# Mutating a minibinder against a DUF2087 domain-containing protein

The target is a DUF2087 domain-containing protein from Micrococcaceae.

Target sequence: MKDPLQEPAGDWRQVFGALANEETRRYYAAQILEIDSDLRPERVAKARTNLAKAGLLDERGRVDSELFSRLLDSGARKQPRVGTDRYFDAEGRIERYPKKLDERMGMLRVVAAKVMKHGEHLAEAELTAKLGQYSDDPVLLRRYLVDYGMLLRQPDGSSYRLADGSD

Starting binder sequence: MESFEEALDEILKKLKELLERADEGNEFVAAIIKAAIAVVSEILAMKDKVTEERKEKVVKQLYKILDHLQDYLDEEEEDQ

Folding the sequences together gives this model.
Amino acid sequence: MKDPLQEPAGDWRQVFGALANEETRRYYAAQILEIDSDLRPERVAKARTNLAKAGLLDERGRVDSELFSRLLDSGARKQPRVGTDRYFDAEGRIERYPKKLDERMGMLRVVAAKVMKHGEHLAEAELTAKLGQYSDDPVLLRRYLVDYGMLLRQPDGSSYRLADGSD
Amino acid sequence: MESFEEALDEILKKLKELLERADEGNEFVAAIIKAAIAVVSEILAMKDKVTEERKEKVVKQLYKILDHLQDYLDEEEEDQ
Repeated sequence: MKDPLQEPAGDWRQVFGALANEETRRYYAAQILEIDSDLRPERVAKARTNLAKAGLLDERGRVDSELFSRLLDSGARKQPRVGTDRYFDAEGRIERYPKKLDERMGMLRVVAAKVMKHGEHLAEAELTAKLGQYSDDPVLLRRYLVDYGMLLRQPDGSSYRLADGSD
Repeated sequence: MESFEEALDEILKKLKELLERADEGNEFVAAIIKAAIAVVSEILAMKDKVTEERKEKVVKQLYKILDHLQDYLDEEEEDQ
């Protein structure tokens, strides 16, 4: 069961959209300054809802001073420093293969763990179908997984298993 | 040492300089900088309502944002 409370960090388009509204922006500035807004209660409620949806308020309803830093980190997903996550899109498909060998092997280990359990054997057609969830070219991905040592092909070529280091 | 208004004016000037750098095709960063400019402009319009304690904290927060934006753009240009 997926966690229903998991929400993505604020989307920069949502932030820009919320702050493009003059009333919402004025309310936000007033909150930063800790002064009263001149807004009627129903307008305050709407502004607060807009800010919360954009991630500009924390869970206690206060201004989130780290939002811009988090947006820069998340919006720079084209250049994040974090591990293998930067090679996958939001849907978990491979966006590109790393040029550096150690990063490529790390990414391939992640894929292997997603498609096959320890001790499991899969026929080529089953493995290729599972890899299709992660790549538009699952045959190439399967070849890489074998070539880089993440999967082992049976001598007759009919099935595959994880290379768990006991080999 | 500089007044709140002077600090906000300097911050606005720096944000506009960063925006000029970002407009060369970085839609994401340009949008963030535009949002920051709009917010600082609203803060400047409210300058006479702000306690002295809050003024100092706000200016510090805004300079941290400026530093992060500048670092981001500097790193991006080095990768070009």

All structures and binding changes described here are computational predictions, not laboratory observations.

## Candidate 1: A35S/D74E

The mutant A35S/D74E is classified as affinity-enhancing in the prediction, relative to the starting design. In the binder's second helix, A35 rests against target L19. Serine keeps that contact and also reaches target F68, so its small hydroxyl may fill spare room. Binder position 74, in the third helix, has no lasting target contact as either aspartate or glutamate. The contacts point toward S35, although neither mutation is tested alone. Both carry forward, and this candidate becomes the reference, the design on which new mutations are made and judged.

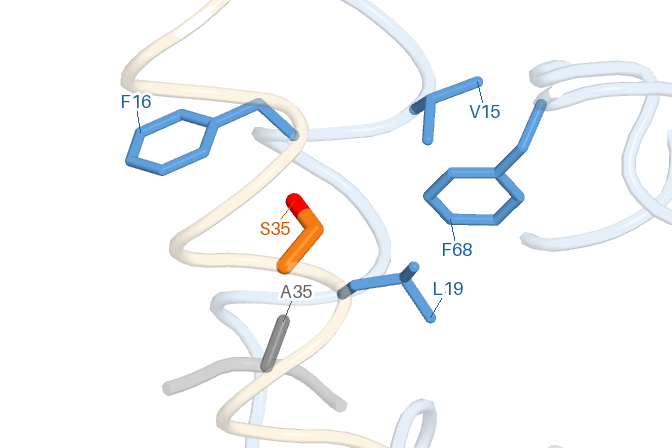
A35S is shown with the old side chain in gray, the new one in orange, and target V15, F16, L19 and F68 in blue. Throughout, dashed lines are the polar contacts of just the one model drawn; the discussion ignores those that don't recur across predictions.

## Candidate 2: I32A/E42D

Computed binding places I32A/E42D below the reference, which stays unchanged. Binder I32 lies against target F68, whereas alanine meets target F16 instead. Binder D42 keeps the glutamate's salt bridge to target R25 but lets go of target R26. The binder also shifts, and among several rearrangements its V39 leaves target L19 for R25. Lost hydrophobic cover on F68 is a plausible cost, but this pair cannot separate it from the effect of the shorter acid.

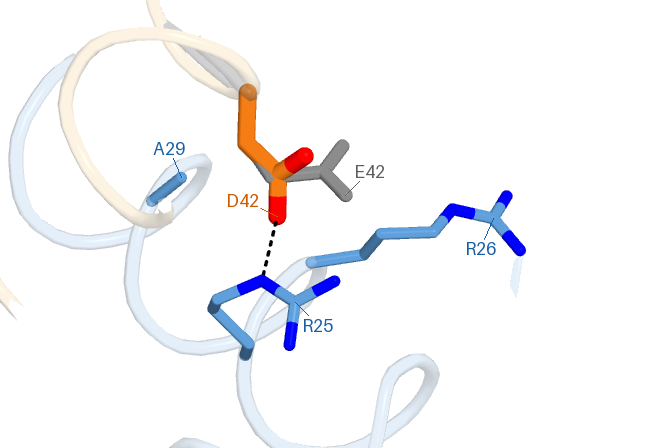
E42D is shown near target R25, R26 and A29, with the old binder laid onto the new pose.

## Candidate 3: S35Q/D79M

With S35Q/D79M, predicted binding weakens sharply, and the reference stands. Binder Q35 touches target F16 and L19 but loses the serine's contact with F68. The pose moves, and binder K34 comes away from target F16. Near the binder's end, D79 only grazes target K100, and methionine finds no steady partner. A reasonable inference is that position 35 has room for alanine or serine, while the longer glutamine forces the helix to sit differently.

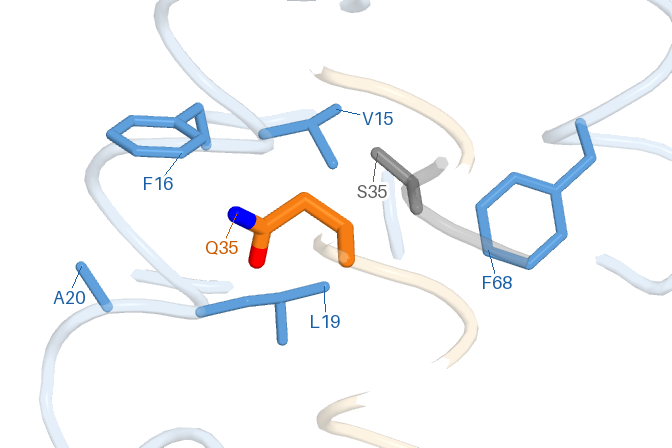
S35Q is shown among target V15, F16, L19, A20 and F68.

## Candidate 4: M46W/V58F

M46W/V58F is modelled as a probable large impairment and is dropped. Binder M46, late in the second helix, spreads across target R26, A29, A30, L33 and I35. Tryptophan misses A29 and A30. In the third helix, binder V58 contacts target I32 and L33, while phenylalanine keeps only I32. Binder R54 also loses its hydrogen bond to the backbone of target I32. Rigid rings may follow this surface less well than the aliphatic side chains they replace, though either mutation could be responsible.

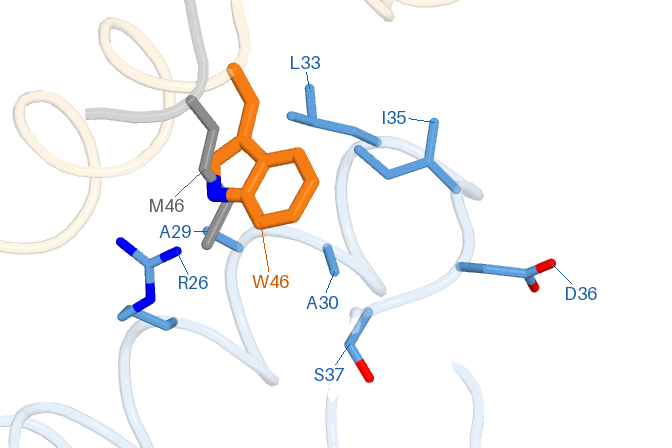
M46W is shown beside target residues including R26, A29, A30, L33 and I35.

## Candidate 5: G25S/N26D

The predicted classification of G25S/N26D is affinity-neutral. Both positions lie in a binder loop, and neither holds a steady contact with the target before or after mutation. The added hydroxyl and negative charge appear to have nothing to engage, and the reference is retained.

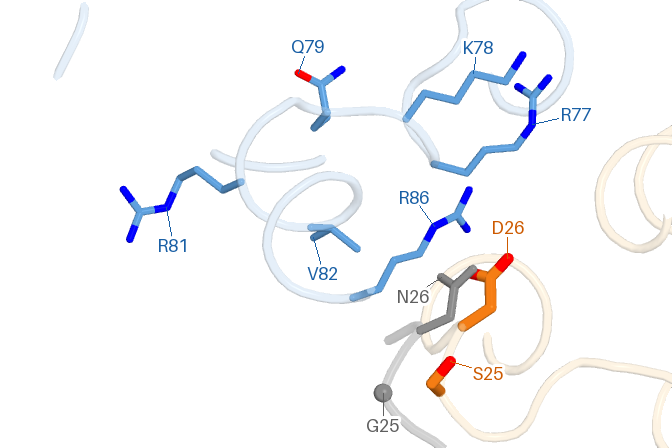
G25S and N26D are shown with target R77, K78, Q79, R81, V82 and R86.

## Candidate 6: A36Q/A38M

Modelling A36Q/A38M against the target places it above the reference. Binder A38, in the second helix, touches only target R25. Methionine keeps that contact and extends to target F16, L19 and A20, a nonpolar patch suited to a long, flexible hydrophobic side chain. Binder position 36 just brushes target F68 as either alanine or glutamine. Elsewhere, binder Q61 gains a hydrogen bond to the backbone of target S65, while binder H68 loses its bond to target S69.

The wider packing of M38 is the likeliest explanation, although its effect is not isolated. Both mutations join A35S/D74E in the new reference.

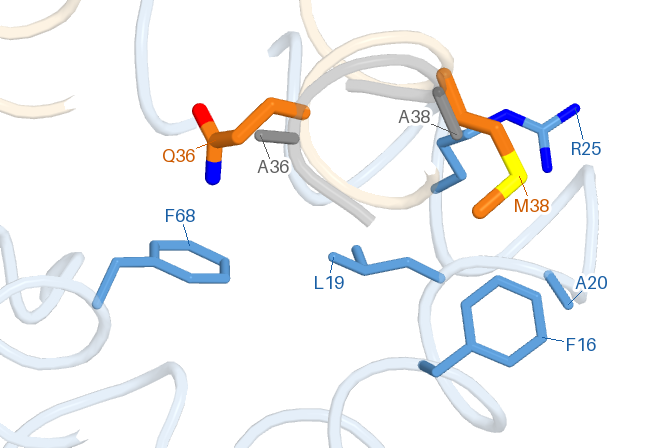
A38M and A36Q are shown with target F16, L19, A20, R25 and F68.

## Candidate 7: Q36R/E78D

With Q36R/E78D, binding is expected to hold steady. Binder R36 settles against target F68 more fully than glutamine does, and binder I65 and H68 pick up contacts with target S69. Meanwhile, shortening binder E78 to aspartate removes its salt bridge to target K99. These gains and losses may cancel, or each may matter little. Neither mutation is kept.

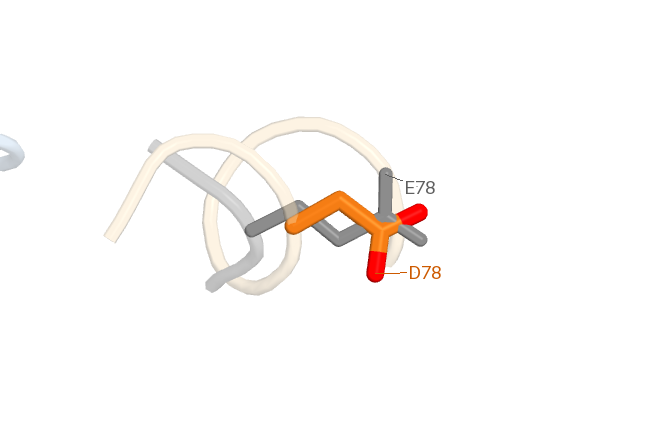
E78D is shown with the old binder laid onto the new pose and no target residue close enough to draw.

## Candidate 8: I43T/V50L

For I43T/V50L, the prediction is a probable severe impairment, so the reference remains. Binder I43, in the second helix, sits against target I32 and L33, and threonine retains only L33. Binder loop position 50 contacts target L33 as either valine or leucine. The pose shifts, separating binder V39 from target L19 and breaking the hydrogen bond from binder R54 to the target backbone. A smaller, polar residue probably suits this hydrophobic patch poorly, though the extra bulk of L50 could contribute.

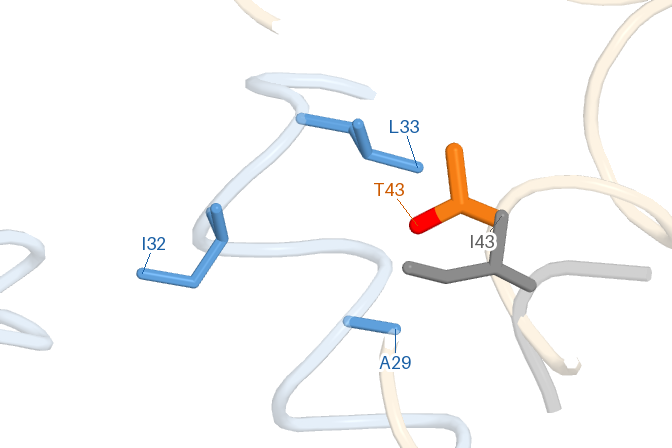
I43T is shown beside target A29, I32 and L33.

## Candidate 9: E2M/E42D

The mutant E2M/E42D is computed to be affinity-neutral and is not adopted. Binder position 2 makes no steady target contact in either form. In the current reference, binder E42 forms salt bridges with target R25 and R26 but lies near the like-charged target E22. Aspartate keeps the R25 bridge, loses R26 and escapes E22, while the pose adjusts to bring binder V39 against R25. Less repulsion may offset less attraction. This result also casts suspicion on I32A in candidate 2, although the reference has changed since then.

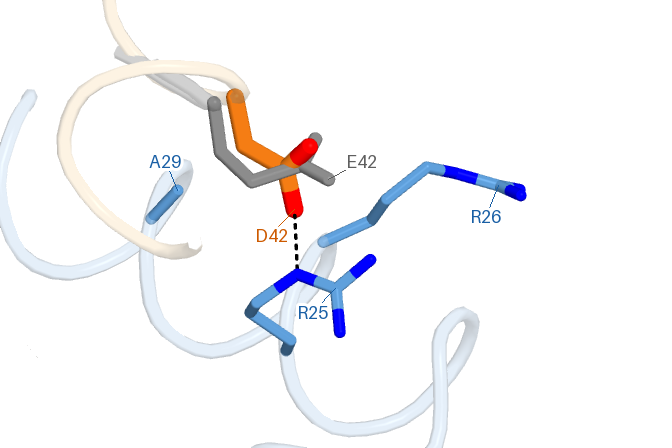
E42D is shown with target R25, R26 and A29.

## Candidate 10: I32S/D79A

The prediction ranks I32S/D79A below the reference, and the pair is discarded. Serine at binder position 32 barely reaches target F68, the pose moves, and binder Q61 loses its hydrogen bond to target S65, though binder H68 regains a bond to target S69. Binder position 79 merely trades a glancing contact with target K100 for another with R86. Alanine and serine at position 32 have now both accompanied weaker predicted binding, suggesting that the target's F68 ring needs a substantial hydrophobic partner.

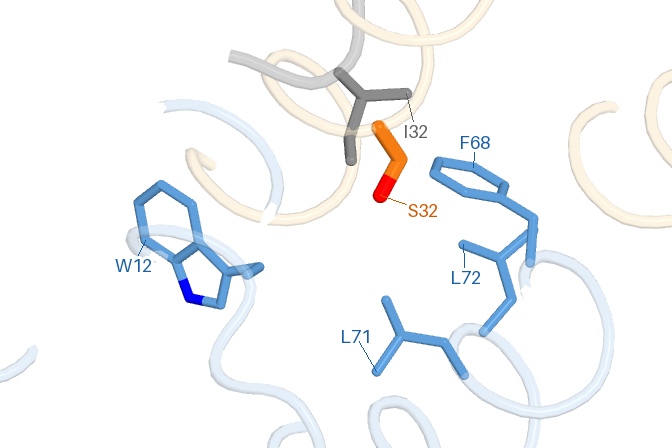
I32S is shown among target W12, F68, L71 and L72.

## Candidate 11: A7H/Y63R

With A7H/Y63R, modelled binding stays about the same, and the reference is unchanged. Binder position 7 is in the first helix and position 63 in the third, and neither engages the target before or after. The hydrogen bond from binder H68 to target S69 appears as that from binder Q61 to target S65 disappears, an exchange with no evident net effect.

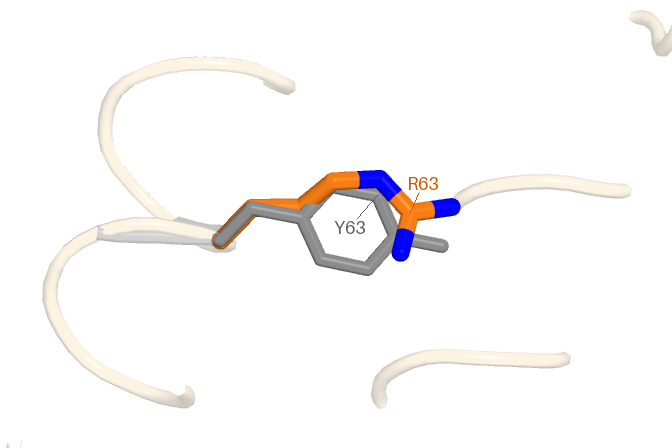
Y63R is shown with the old binder laid onto the new pose and no target residue near enough to include.

## Candidate 12: E17K/E42D

E17K/E42D is a probable wash in the prediction and is not carried forward. Reversing the charge at binder position 17, in the first helix, creates no target contact. Binder D42 again holds target R25 while leaving R26 and E22. Binder V39 gains target R25 and binder H68 bonds to target S69, while binder M38 loses target L19. The repeated result supports the idea that either acid can serve at position 42.

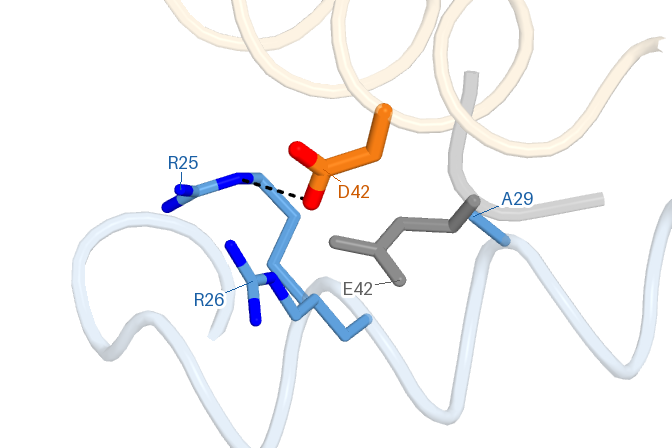
E42D is shown next to target R25, R26 and A29.

## Candidate 13: A7H/H68E

The prediction classifies A7H/H68E as affinity-neutral, leaving the reference in place. Binder H7 again has no target partner. In the third helix, binder H68 lies against target S69 and L72 and hydrogen-bonds to target D73. Glutamate gives up L72 and D73 but forms a hydrogen bond with S69. This partly polar area seems to accept either arrangement.

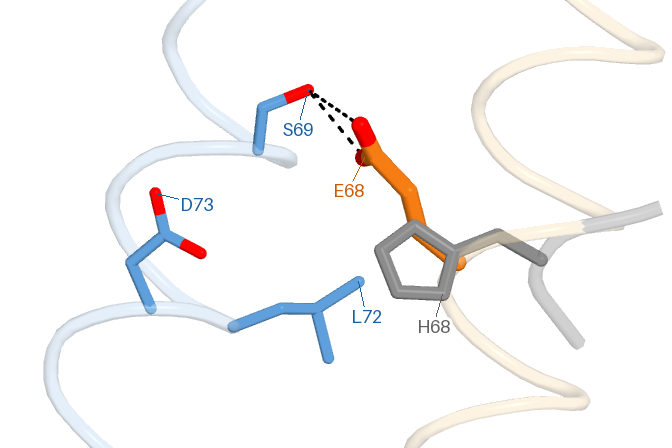
H68E is shown with target S69, L72 and D73.

## Candidate 14: M46I/R54H

Computed binding puts M46I/R54H far below the reference, so neither mutation is kept. Binder I46 retains target A29 and L33 but loses the methionine's reach to R26, A30 and I35. Binder R54, in the third helix, contacts target L33, forms a salt bridge with E34 and hydrogen-bonds to the backbone of target I32. Histidine engages only E34, through packing and a hydrogen bond. The pose shifts, and new contacts, including a salt bridge from binder K57 to target E34, evidently do not compensate.

Both branched isoleucine and bulky tryptophan cover less of the target than M46 does. Methionine's length and flexibility may therefore matter, though each replacement comes with a second mutation.

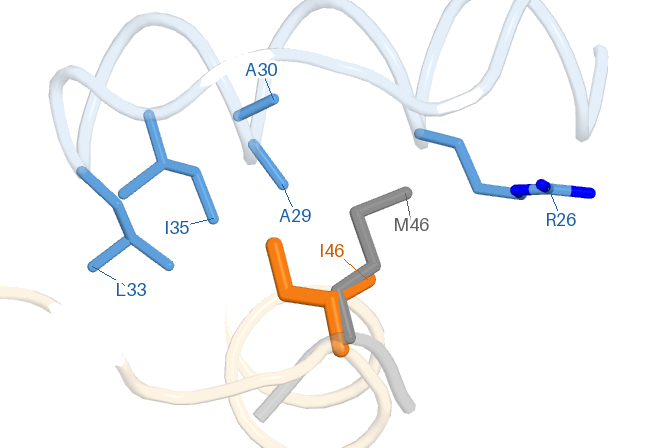
M46I is shown among target R26, A29, A30, L33 and I35.

## Candidate 15: A31G/H68E

With A31G/H68E, predicted binding holds steady, and the reference stays. Binder A31, in the second helix, rests on target W12 and F16, which glycine only skims. Binder E68 again bonds to target S69 while giving up L72 and D73, and the pose shifts. The contacts do not explain why the reduced packing carries no clear cost.

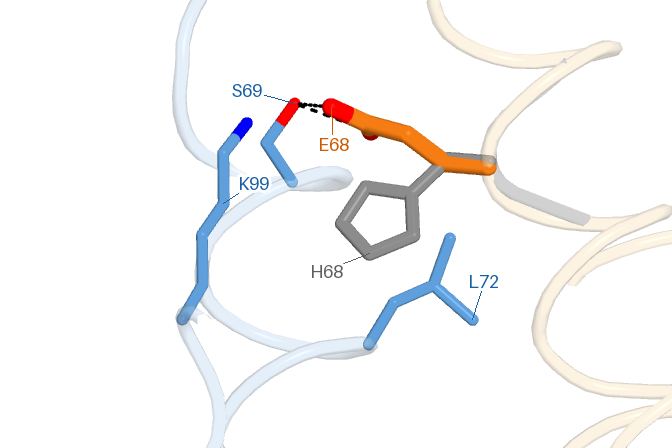
H68E is shown with target S69, L72 and K99, with the old binder laid onto the new pose.

## Candidate 16: N26Q/R54N

N26Q/R54N is modelled as a probable wash and is not adopted. Binder loop position 26 still has no steady target contact. Binder N54 loses the arginine's salt bridge but stays against target E34, and its hydrogen bond goes to the backbone of target L33 in place of I32. Arginine thus appears replaceable. That makes M46I the stronger suspect in candidate 14, although H54, which lacks a bond to the target backbone, may carry its own penalty.

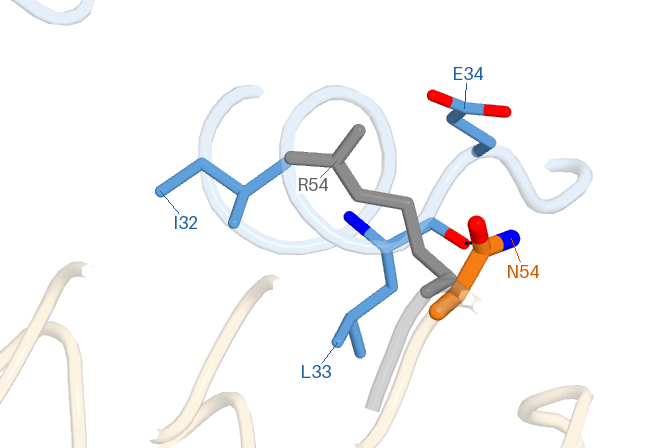
R54N is shown beside target I32, L33 and E34.

## The final design

The best design is candidate 6, which carries A35S/A36Q/A38M/D74E relative to the start. Its predicted binding is far better than that of the starting design, and its interface is modelled with confidence.

Final binder sequence: MESFEEALDEILKKLKELLERADEGNEFVAAIIKSQIMVVSEILAMKDKVTEERKEKVVKQLYKILDHLQDYLEEEEEDQ

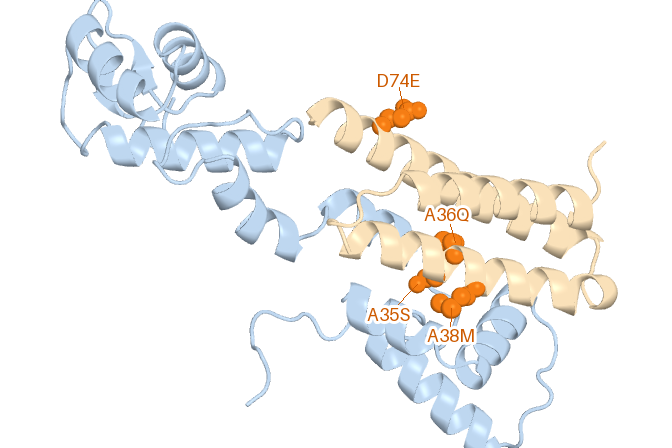
The whole final complex is shown with the target in pale blue, the binder in pale orange, and the side chains from A35S/A36Q/A38M/D74E as orange spheres.

## What this target wants from a binder

The predictions favor closely fitted hydrophobic side chains along the binder's second and third helices. Because the mutations come in pairs, each preference is an inference. Binder I32 covers target F68, a small residue such as serine fits at position 35, and M38 reaches target F16, L19 and A20. Farther along, binder I43, M46 and V58 surround target L33 and its neighbors. Binder F28, V39, I65, L69 and Y72 add further packing, but no candidate tests them.

The polar positions appear more forgiving. Either acid at binder position 42 pairs with target R25, arginine or asparagine at 54 bonds to the target backbone, and histidine or glutamate at 68 sits against target S69. Candidates that alter only positions without target contacts leave predicted binding about level.

The predictions argue against small residues at binder position 32, a long side chain at 35 and a smaller, polar one at 43. They also disfavor rigid or branched replacements for M46 and, less certainly, added bulk at 50 or 58 and histidine at 54.